Fitting a minibinder to a bacterial GNAT family N-acetyltransferase

This site on a bacterial GNAT family N-acetyltransferase asks one small protein to satisfy several kinds of chemistry. Aromatic rings and a proline offer nonpolar surface, charged side chains sit close by, and a glycine-rich loop presents backbone groups that need hydrogen-bond partners when buried. All structures and effects on binding described here come from computer prediction, not from laboratory measurement.

Target sequence: MSIRPARDGEAGFLSDLALRSKAHWGYDAEFLAACREELSLSGPELAGRRTAVAERDGRIVGFTTLEGEPPQGVLGMMFVDPDAIGQGVGRLLFTHVVETARALGFTRFTIDADPNAEPFYEAMGGVPAGRVPSGSIPGRTLTRYLRTIPE

Starting binder, 69 residues: GKIDKENLTREELSALAIKAVRELNEKGVEGEVSRDEFEKQIRELVATEKLVEQMLDFYDEVMNNGINQ

Modelled complex:
């Protein structure tokens, strides 16, 4: 399993993957419809969001973004194909984000975590750093995690 | 005391996993929490091998996979 930059033509596939991944956690159709715009990617934005894909046997099994400019960044998106859950894809993508952030001179990045992923981000070394409003769901708040990058 | 239930709900598994990770952080574990570190900490929090197995299954399924927003 390997990591590579997203290709220009992959935005639609990655947008669909994000929705399928979110649906796996039991969100209903109304909730997913409300999130659709926020979870959609366009081709022109892939490079600027440093979008990276995890690939296994020629298939994309997950992706992540690292956004912003040093010293402070944002892990804006991370999604794993439901068919690949339990295979270490999220850990591989997270490690890639940390390594990329360090190489580019970031000292930290934030993650606004889906409640279902809080155990994951805490296990990856994220520390709670407050609550923020959801971008898509009125009244919903998310835990913001901070990941520091040691020198 | 240690948790002694037959089964934990997803919410209970999540809360307990977070508790275990935070206790490891308080003990000086920095960065990524390994499966072995998680297991050792979980054994301090749950009473039975059945619950340890549920927590390790949760680690393998959930704590190795990310999802955002």

The binder approaches with its first and third helices, a loop and its C-terminal tail. Each mutant is compared with the parent sequence, the best design up to that point.

Mutant 1 is p.Gln69Arg, at the tip of the tail, where the glutamine backbone hydrogen-bonds to target Lys22. It is predicted to bind better and becomes the parent sequence. Arginine keeps that bond, forms a salt bridge with target Glu38, packs against Leu39 and hydrogen-bonds to Gly76, Asp112 and Arg140. A better-anchored tail probably explains the gain in this setting.

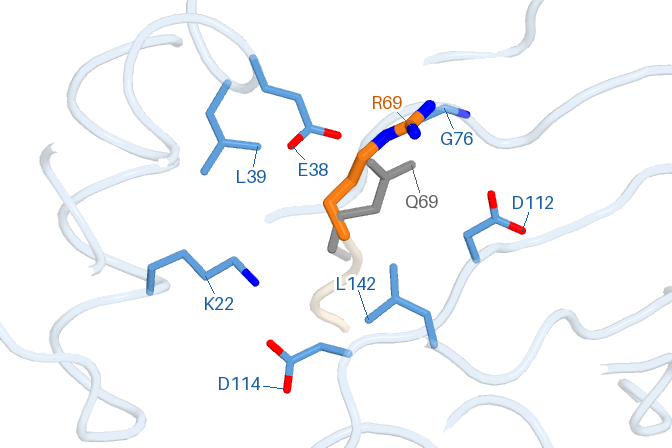
The p.Gln69Arg mutation, old side chain gray and new orange, with target residues including Lys22, Glu38 and Leu39 in blue. Dashes in these pictures mark polar contacts in a single prediction; a bond that most other predictions lack is treated as absent in the text.

Mutant 2 combines p.Glu61Asn + p.Asn65His + p.Asn68Gln. In the third helix, Glu61 touches target Ile85 and Asn65 touches Val80 and Ile85; in the tail, Asn68 hydrogen-bonds to the target backbone at Leu75, Gly76 and Met78. The combination is predicted to be strongly deleterious. Asn61 scarcely reaches the target, His65 moves to target Trp25, and Gln68 only packs against Phe79. The lost hydrogen bonds may matter, but no mutation can be blamed alone.

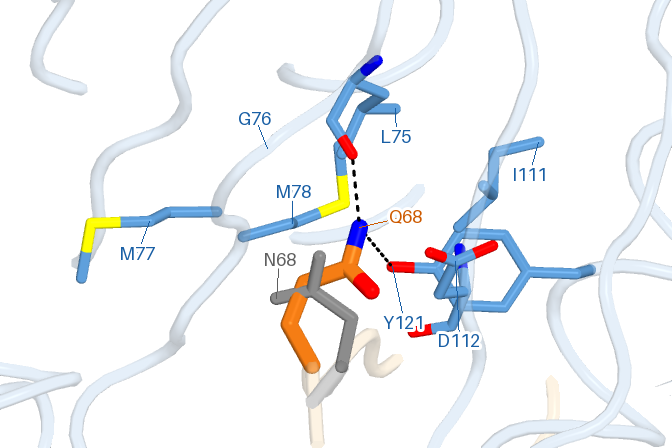
The p.Asn68Gln mutation beside target Leu75, Gly76, Met77 and Met78.

Mutant 3, p.Asp60His, replaces a third-helix residue that only grazes target Gly86. The change is expected to hurt. Histidine is just as peripheral, so the contacts offer no explanation.

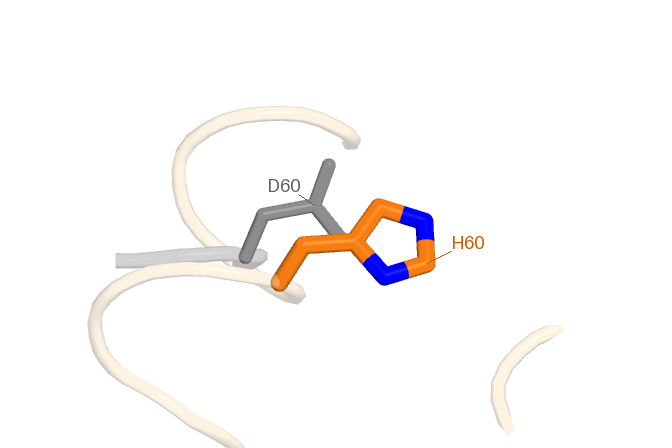
The p.Asp60His mutation, with no target residue near enough to draw.

Mutant 4 carries p.Ala17Tyr + p.Phe58Trp + p.Met63Gln. Phe58 and Met63 rest against target Pro119, which first-helix Ala17 just brushes. The set is predicted to be severely damaging, and no reliable bound arrangement emerges. Larger rings and a polar amide may suit this nonpolar spot poorly.

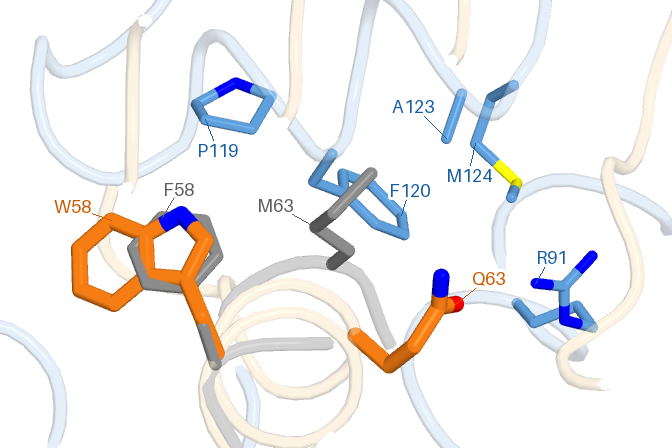
The p.Met63Gln and p.Phe58Trp mutations laid onto the parent's pose, near target Arg91, Pro119 and Phe120.

Mutant 5, p.Arg69His, replaces the arginine paired with target Glu38. It is predicted to be neutral, and the parent stays. Histidine hydrogen-bonds to Glu38, keeps the backbone bonds and adds target Phe79, suggesting that the salt bridge is dispensable.

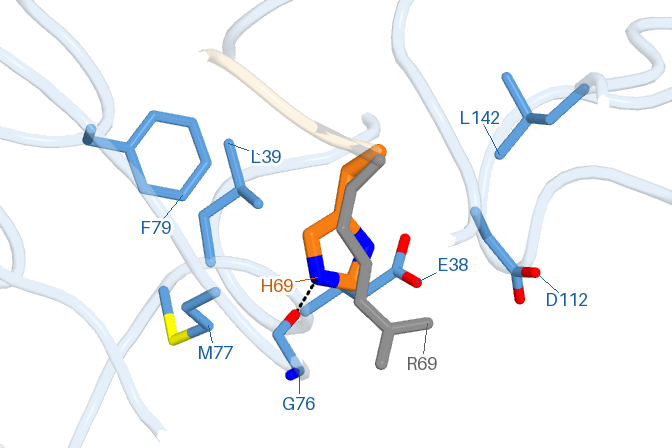
The p.Arg69His mutation among target Glu38, Leu39, Gly76 and Phe79.

Mutant 6 is p.Asn64His, where the third helix lies against target Gly88. Binding is predicted to be worse. Histidine keeps that contact and gains a backbone hydrogen bond with target Gly90, so the contacts do not account for the loss. A ring may fit awkwardly against this loop.

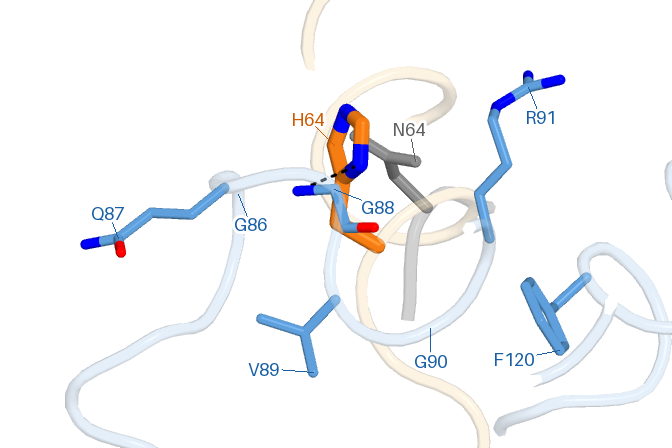
The p.Asn64His mutation near target Gly88, Gly90 and Arg91.

Mutant 7 joins p.Val21Leu + p.Glu32Arg + p.Val33Glu. Val21 packs against target Glu122 and Ala123. In the binder's loop, Glu32 forms a salt bridge with target Arg91 and touches Met124, while Val33 hydrogen-bonds through its backbone to Arg91 and Ala123. These changes are expected to hurt badly. Leu21 keeps its partners, but Arg32 finds no stable contact and Glu33 hardly meets Ala123. Placing a positive charge opposite Arg91 is a plausible contributor.

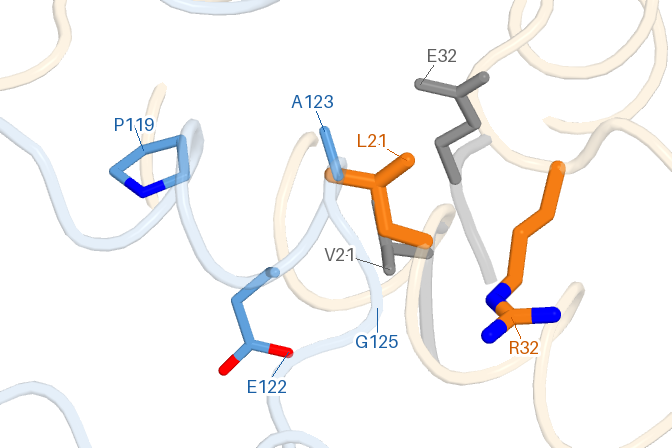
The p.Glu32Arg and p.Val21Leu mutations, with the old binder laid onto the new pose, near target Pro119, Glu122 and Ala123.

Mutant 8 is p.Val62Arg + p.Asn68Leu + p.Arg69Thr. Val62 touches target Trp25 and Pro119, while Asn68 and Arg69 tie the tail to Gly76 and other partners. It is predicted to bind far worse. Arg62 trades Pro119 for a hydrogen bond to target Asn116, Leu68 lies against Trp25 and Phe79, and Thr69 loses Glu38. Binder Val21 and Val33 also stop packing against target Ala123, so the disturbance seems to spread.

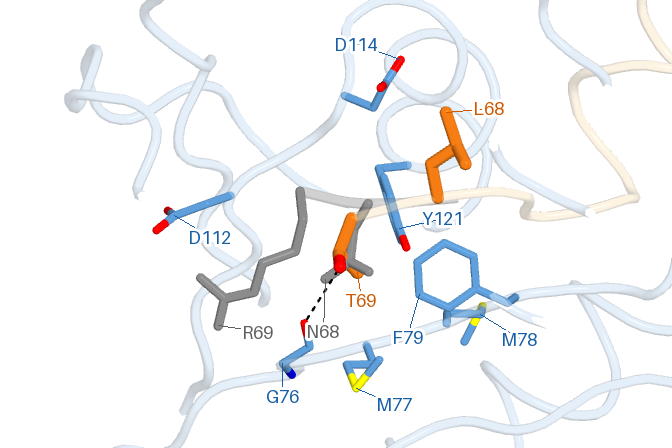
The p.Arg69Thr and p.Asn68Leu mutations near target Gly76, Met78, Phe79 and Tyr121.

Mutant 9, p.Asn25Arg, alters a first-helix residue with no lasting target contact. It is predicted to be advantageous and is carried forward. Arginine hydrogen-bonds to the backbone of target Glu122 and Ala123. Its length and positive charge likely suit the carbonyl oxygens near the end of that target helix.

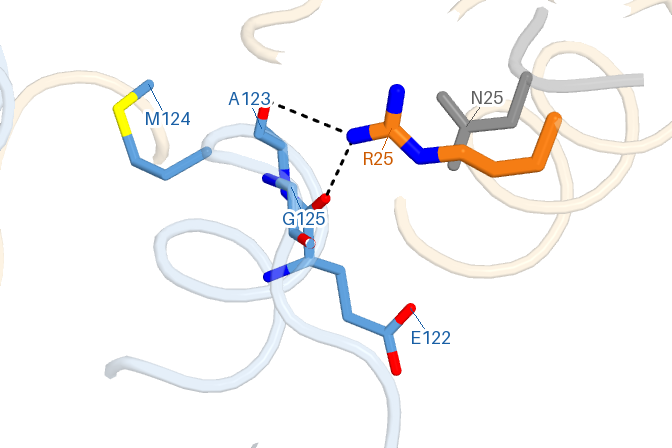
The p.Asn25Arg mutation beside target Glu122, Ala123, Met124 and Gly125.

Mutant 10, p.Arg69Gln, restores the original terminal residue in place of the arginine bonded to target Glu38, Gly76 and Asp112. The reversion is predicted to be tolerated, with no real change, and the parent is retained. Glutamine makes only glancing contact with target Lys22, Asp112 and Asp114. With binder Arg25 present, anchoring the tip may matter less.

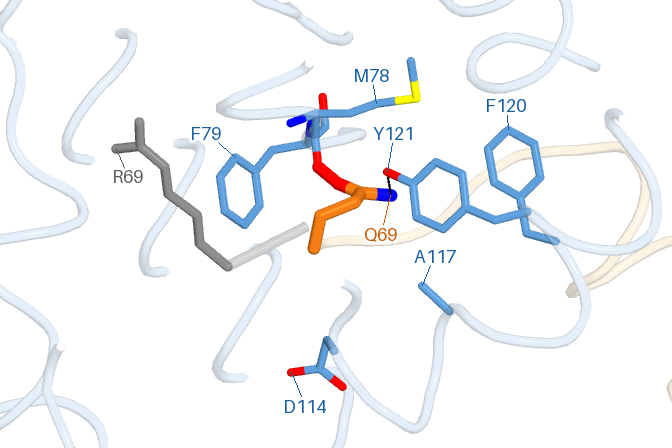
The p.Arg69Gln mutation, with the old binder laid onto the new pose, near target Met78, Phe79 and Asp114.

Mutant 11 combines p.Asn65Asp + p.Ile67Thr + p.Arg69Gln. Asn65 touches target Ile85, Ile67 lies among Lys22, Trp25, Phe79, Asp114 and Ala117, and Arg69 pairs with Glu38. The trio is predicted to be beneficial and becomes the parent sequence. Asp65 hydrogen-bonds to the target backbone at Gly86, Val89 and Gly90, Thr67 to Ser21 and Trp25, and Gln69 to Glu38. A carboxylate suits backbone NH groups at the start of a helix. Since p.Arg69Gln alone is neutral, the gain probably involves Asp65, Thr67 or both.

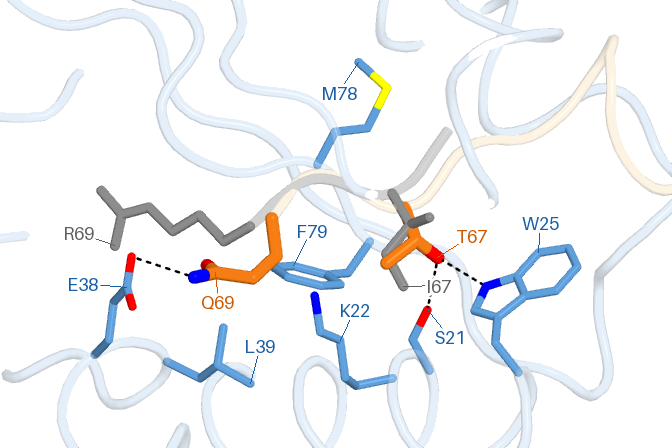
The p.Arg69Gln and p.Ile67Thr mutations near target Ser21, Trp25, Glu38 and Phe79.

Mutant 12 is p.Gly31Ala + p.Glu61Ile + p.Asp65Lys. Gly31 skims target Ala123 and its neighbors, Glu61 skims Ile85 and Gly86, and Asp65 holds the glycine-rich loop. A strongly deleterious effect is predicted. Ala31 stays marginal and Ile61 packs against Ile85, but Lys65 turns toward target Ser21 and Trp25, and several hydrogen bonds to target Arg91 disappear. Lysine cannot accept hydrogen bonds as aspartate does, which may contribute.

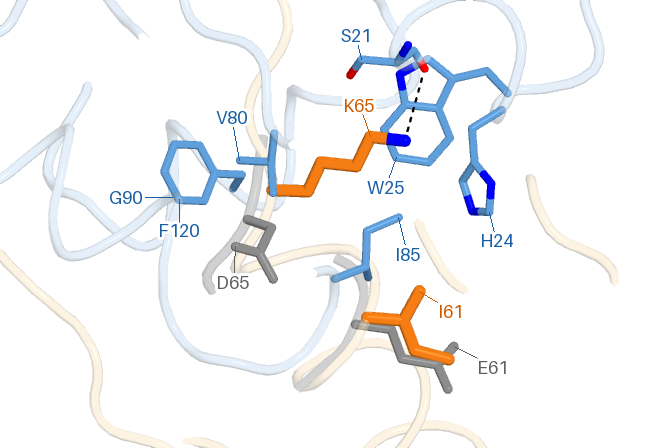
The p.Asp65Lys and p.Glu61Ile mutations near target Ser21, Trp25, Ile85 and Gly90.

Mutant 13 carries p.Tyr59Pro + p.Val62Glu + p.Asn64Ser, all in the third helix. Tyr59 and Asn64 hydrogen-bond to target Arg91, and Val62 touches Trp25. It is predicted to bind worse. The binder adopts a different pose, with Pro59 disengaged, Glu62 at target Gly90 and Phe120, and Ser64 at Met78 and Tyr121. Proline may distort the helix, though its effect is not isolated.

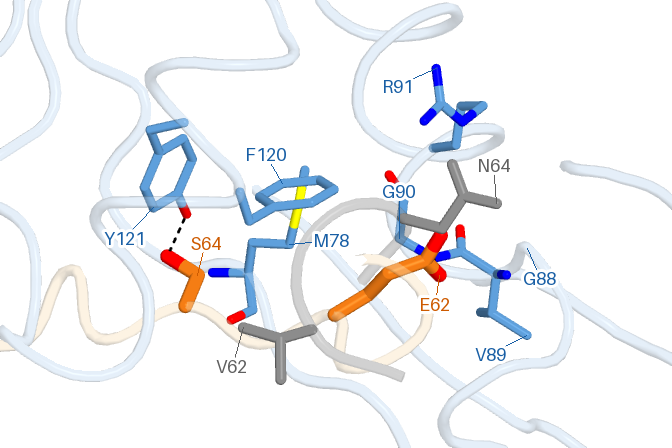
The p.Asn64Ser and p.Val62Glu mutations, with the old binder laid onto the new pose, near target Met78, Gly90, Phe120 and Tyr121.

Mutant 14 is p.Arg22Gln + p.Glu32Asn + p.Glu61Asp. Arg22 and Glu32 form salt bridges with target Glu122 and Arg91 respectively, while Glu61 is peripheral. Together they are expected to hurt considerably. Gln22 hardly reaches Glu122, Asn32 keeps only target Met124, and Asp61 remains at the edge. Losing both charge pairs is the likely cause.

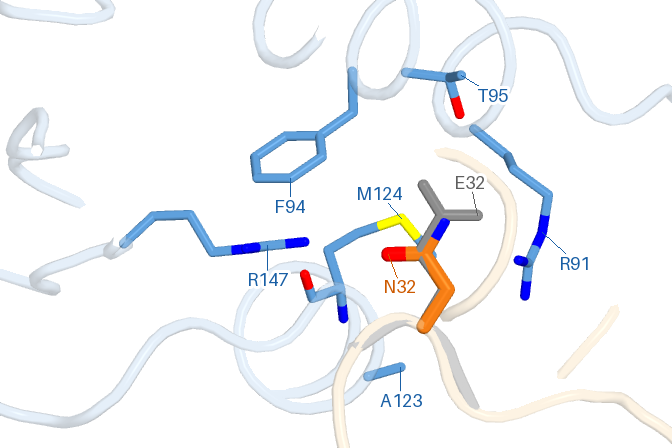
The p.Glu32Asn mutation near target Arg91, Thr95 and Met124.

Mutant 15 joins p.Ala17Arg + p.Glu32Asp + p.Gly66Val. Ala17 lies near target Pro119, Glu32 pairs with Arg91, and Gly66 lightly touches a hollow lined by Met78, Phe79, Val80 and Phe120. The prediction is severely damaging, with no trustworthy placement of the binder. Valine may crowd the hollow, but either of the other mutations could also be responsible.

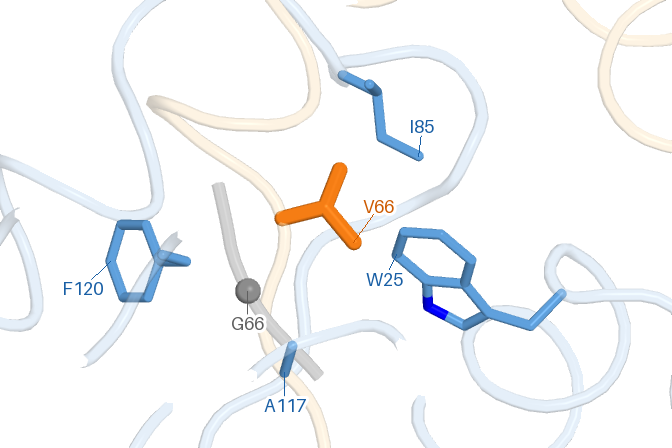
The p.Gly66Val mutation near target Trp25, Ile85, Ala117 and Phe120.

Mutant 16, p.Met63Phe, replaces a third-helix methionine lying against target Pro119 and Ala123. Much worse binding is predicted. Phenylalanine keeps only Ala123, and the binder's loop loses hydrogen bonds to target Thr95 and Arg91. A rigid ring probably cannot settle where flexible methionine does.

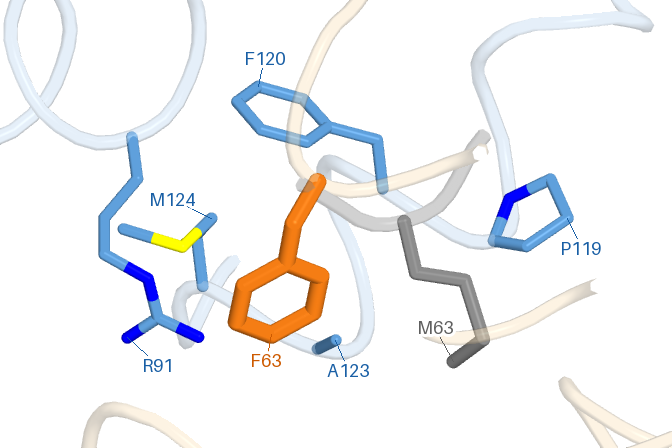
The p.Met63Phe mutation among target Arg91, Pro119, Phe120 and Ala123.

Mutant 17 combines p.Ala17Leu + p.Thr67Pro + p.Asn68Gln. Ala17 brushes target Pro119, Thr67 hydrogen-bonds to Ser21 and Trp25, and Asn68 to the backbone of Leu75, Gly76 and Met78. The set is expected to help, and it becomes the parent sequence. The pose shifts: Leu17 packs against Pro119, Pro67 against target Met78, Phe120 and Tyr121, and Gln68 against Trp25 and Asn116. Nonpolar packing may outweigh the lost hydrogen bonds, though the credit cannot be divided. Gln68 also appears in mutant 2, so that loss does not rule it out.

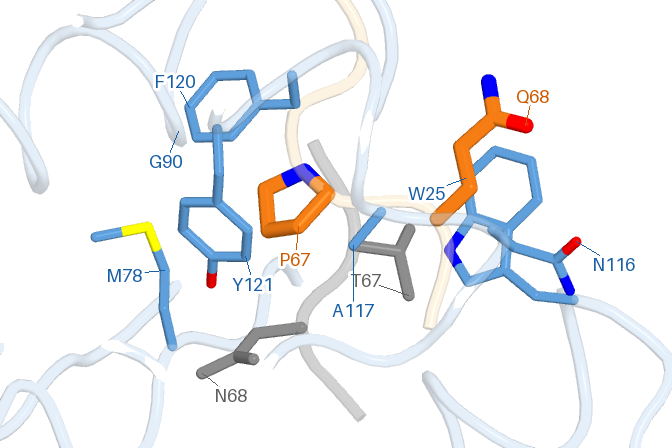
The p.Asn68Gln and p.Thr67Pro mutations, with the old binder laid onto the new pose, near target Trp25, Met78, Asn116 and Tyr121.

Mutant 18 is p.Asp65Met. The aspartate now touches target Trp25 and Ile85 and hydrogen-bonds to the Gly86 backbone. The swap is predicted to be deleterious. Methionine preserves the packing but not the bond, and binder Asn64 loses backbone bonds to target Gln87 and Gly88. This loop appears to prefer a short hydrogen-bond acceptor.

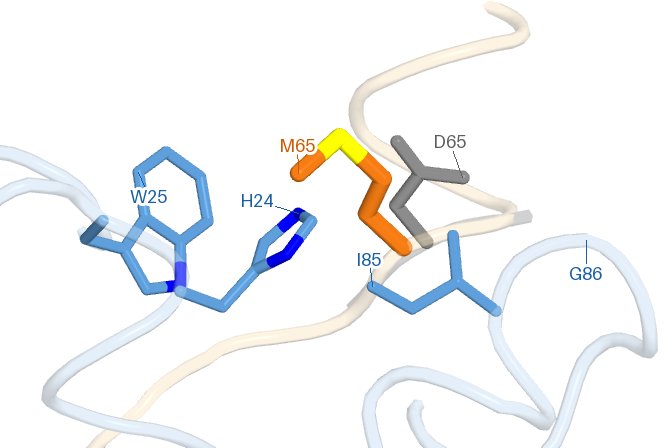
The p.Asp65Met mutation near target Trp25, Ile85 and Gly86.

Mutant 19, p.Glu32Asp, shortens the acid that pairs with target Arg91 and touches Met124. It is predicted to be highly damaging. Aspartate keeps Met124 but pairs with target Arg147 instead, and the binder's tail contacts rearrange. Charge alone seems insufficient without the reach to Arg91.

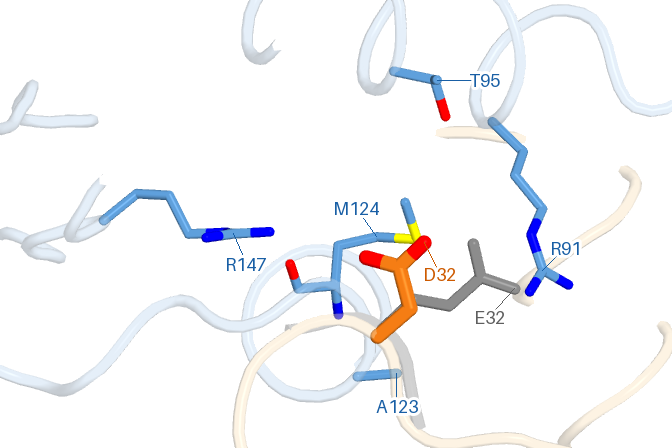
The p.Glu32Asp mutation near target Arg91, Met124 and Arg147.

The best design is mutant 17, which is predicted to bind far better than the start, with a confidently modelled interface. Its net changes are p.Ala17Leu + p.Asn25Arg + p.Asn65Asp + p.Ile67Pro + p.Asn68Gln, with position 69 back at glutamine.

Final sequence: GKIDKENLTREELSALLIKAVRELREKGVEGEVSRDEFEKQIRELVATEKLVEQMLDFYDEVMNDGPQQ

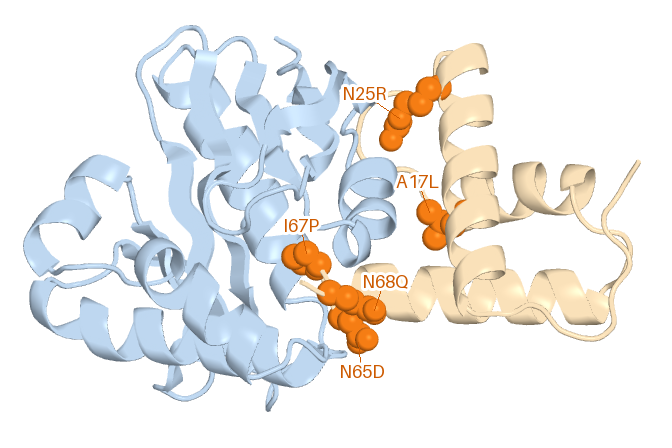
The final complex, target pale blue and binder pale orange, with side chains that differ from the start as orange spheres.

The predictions favor a nonpolar center flanked by well-placed charges. Binder Leu17, Ile18, Val21 and Val62 cover the target helix around Pro119 and Ala123, flexible Met63 lies against target Arg91 and Met124, and Pro67 meets Met78, Phe120 and Tyr121. Around them, the predictions favor glutamate at binder position 32 for target Arg91, and arginines at 22 and 25 for the side chain and backbone of target Glu122. The target's glycine-rich loop is best served by short polar residues, binder Asn64 and Asp65. Position 69 is more forgiving, accepting arginine, histidine or glutamine depending on the background. Support for Leu17, Arg22 and Pro67 comes only from combined mutations.

The predictions argue against shortening the acid at binder position 32, a rigid ring at 63, histidine at 60 or 64, and methionine at 65. Less certainly, they disfavor removing or reversing the charges at 22, 32 and 65, adding bulk at Gly66, and placing proline within the third helix.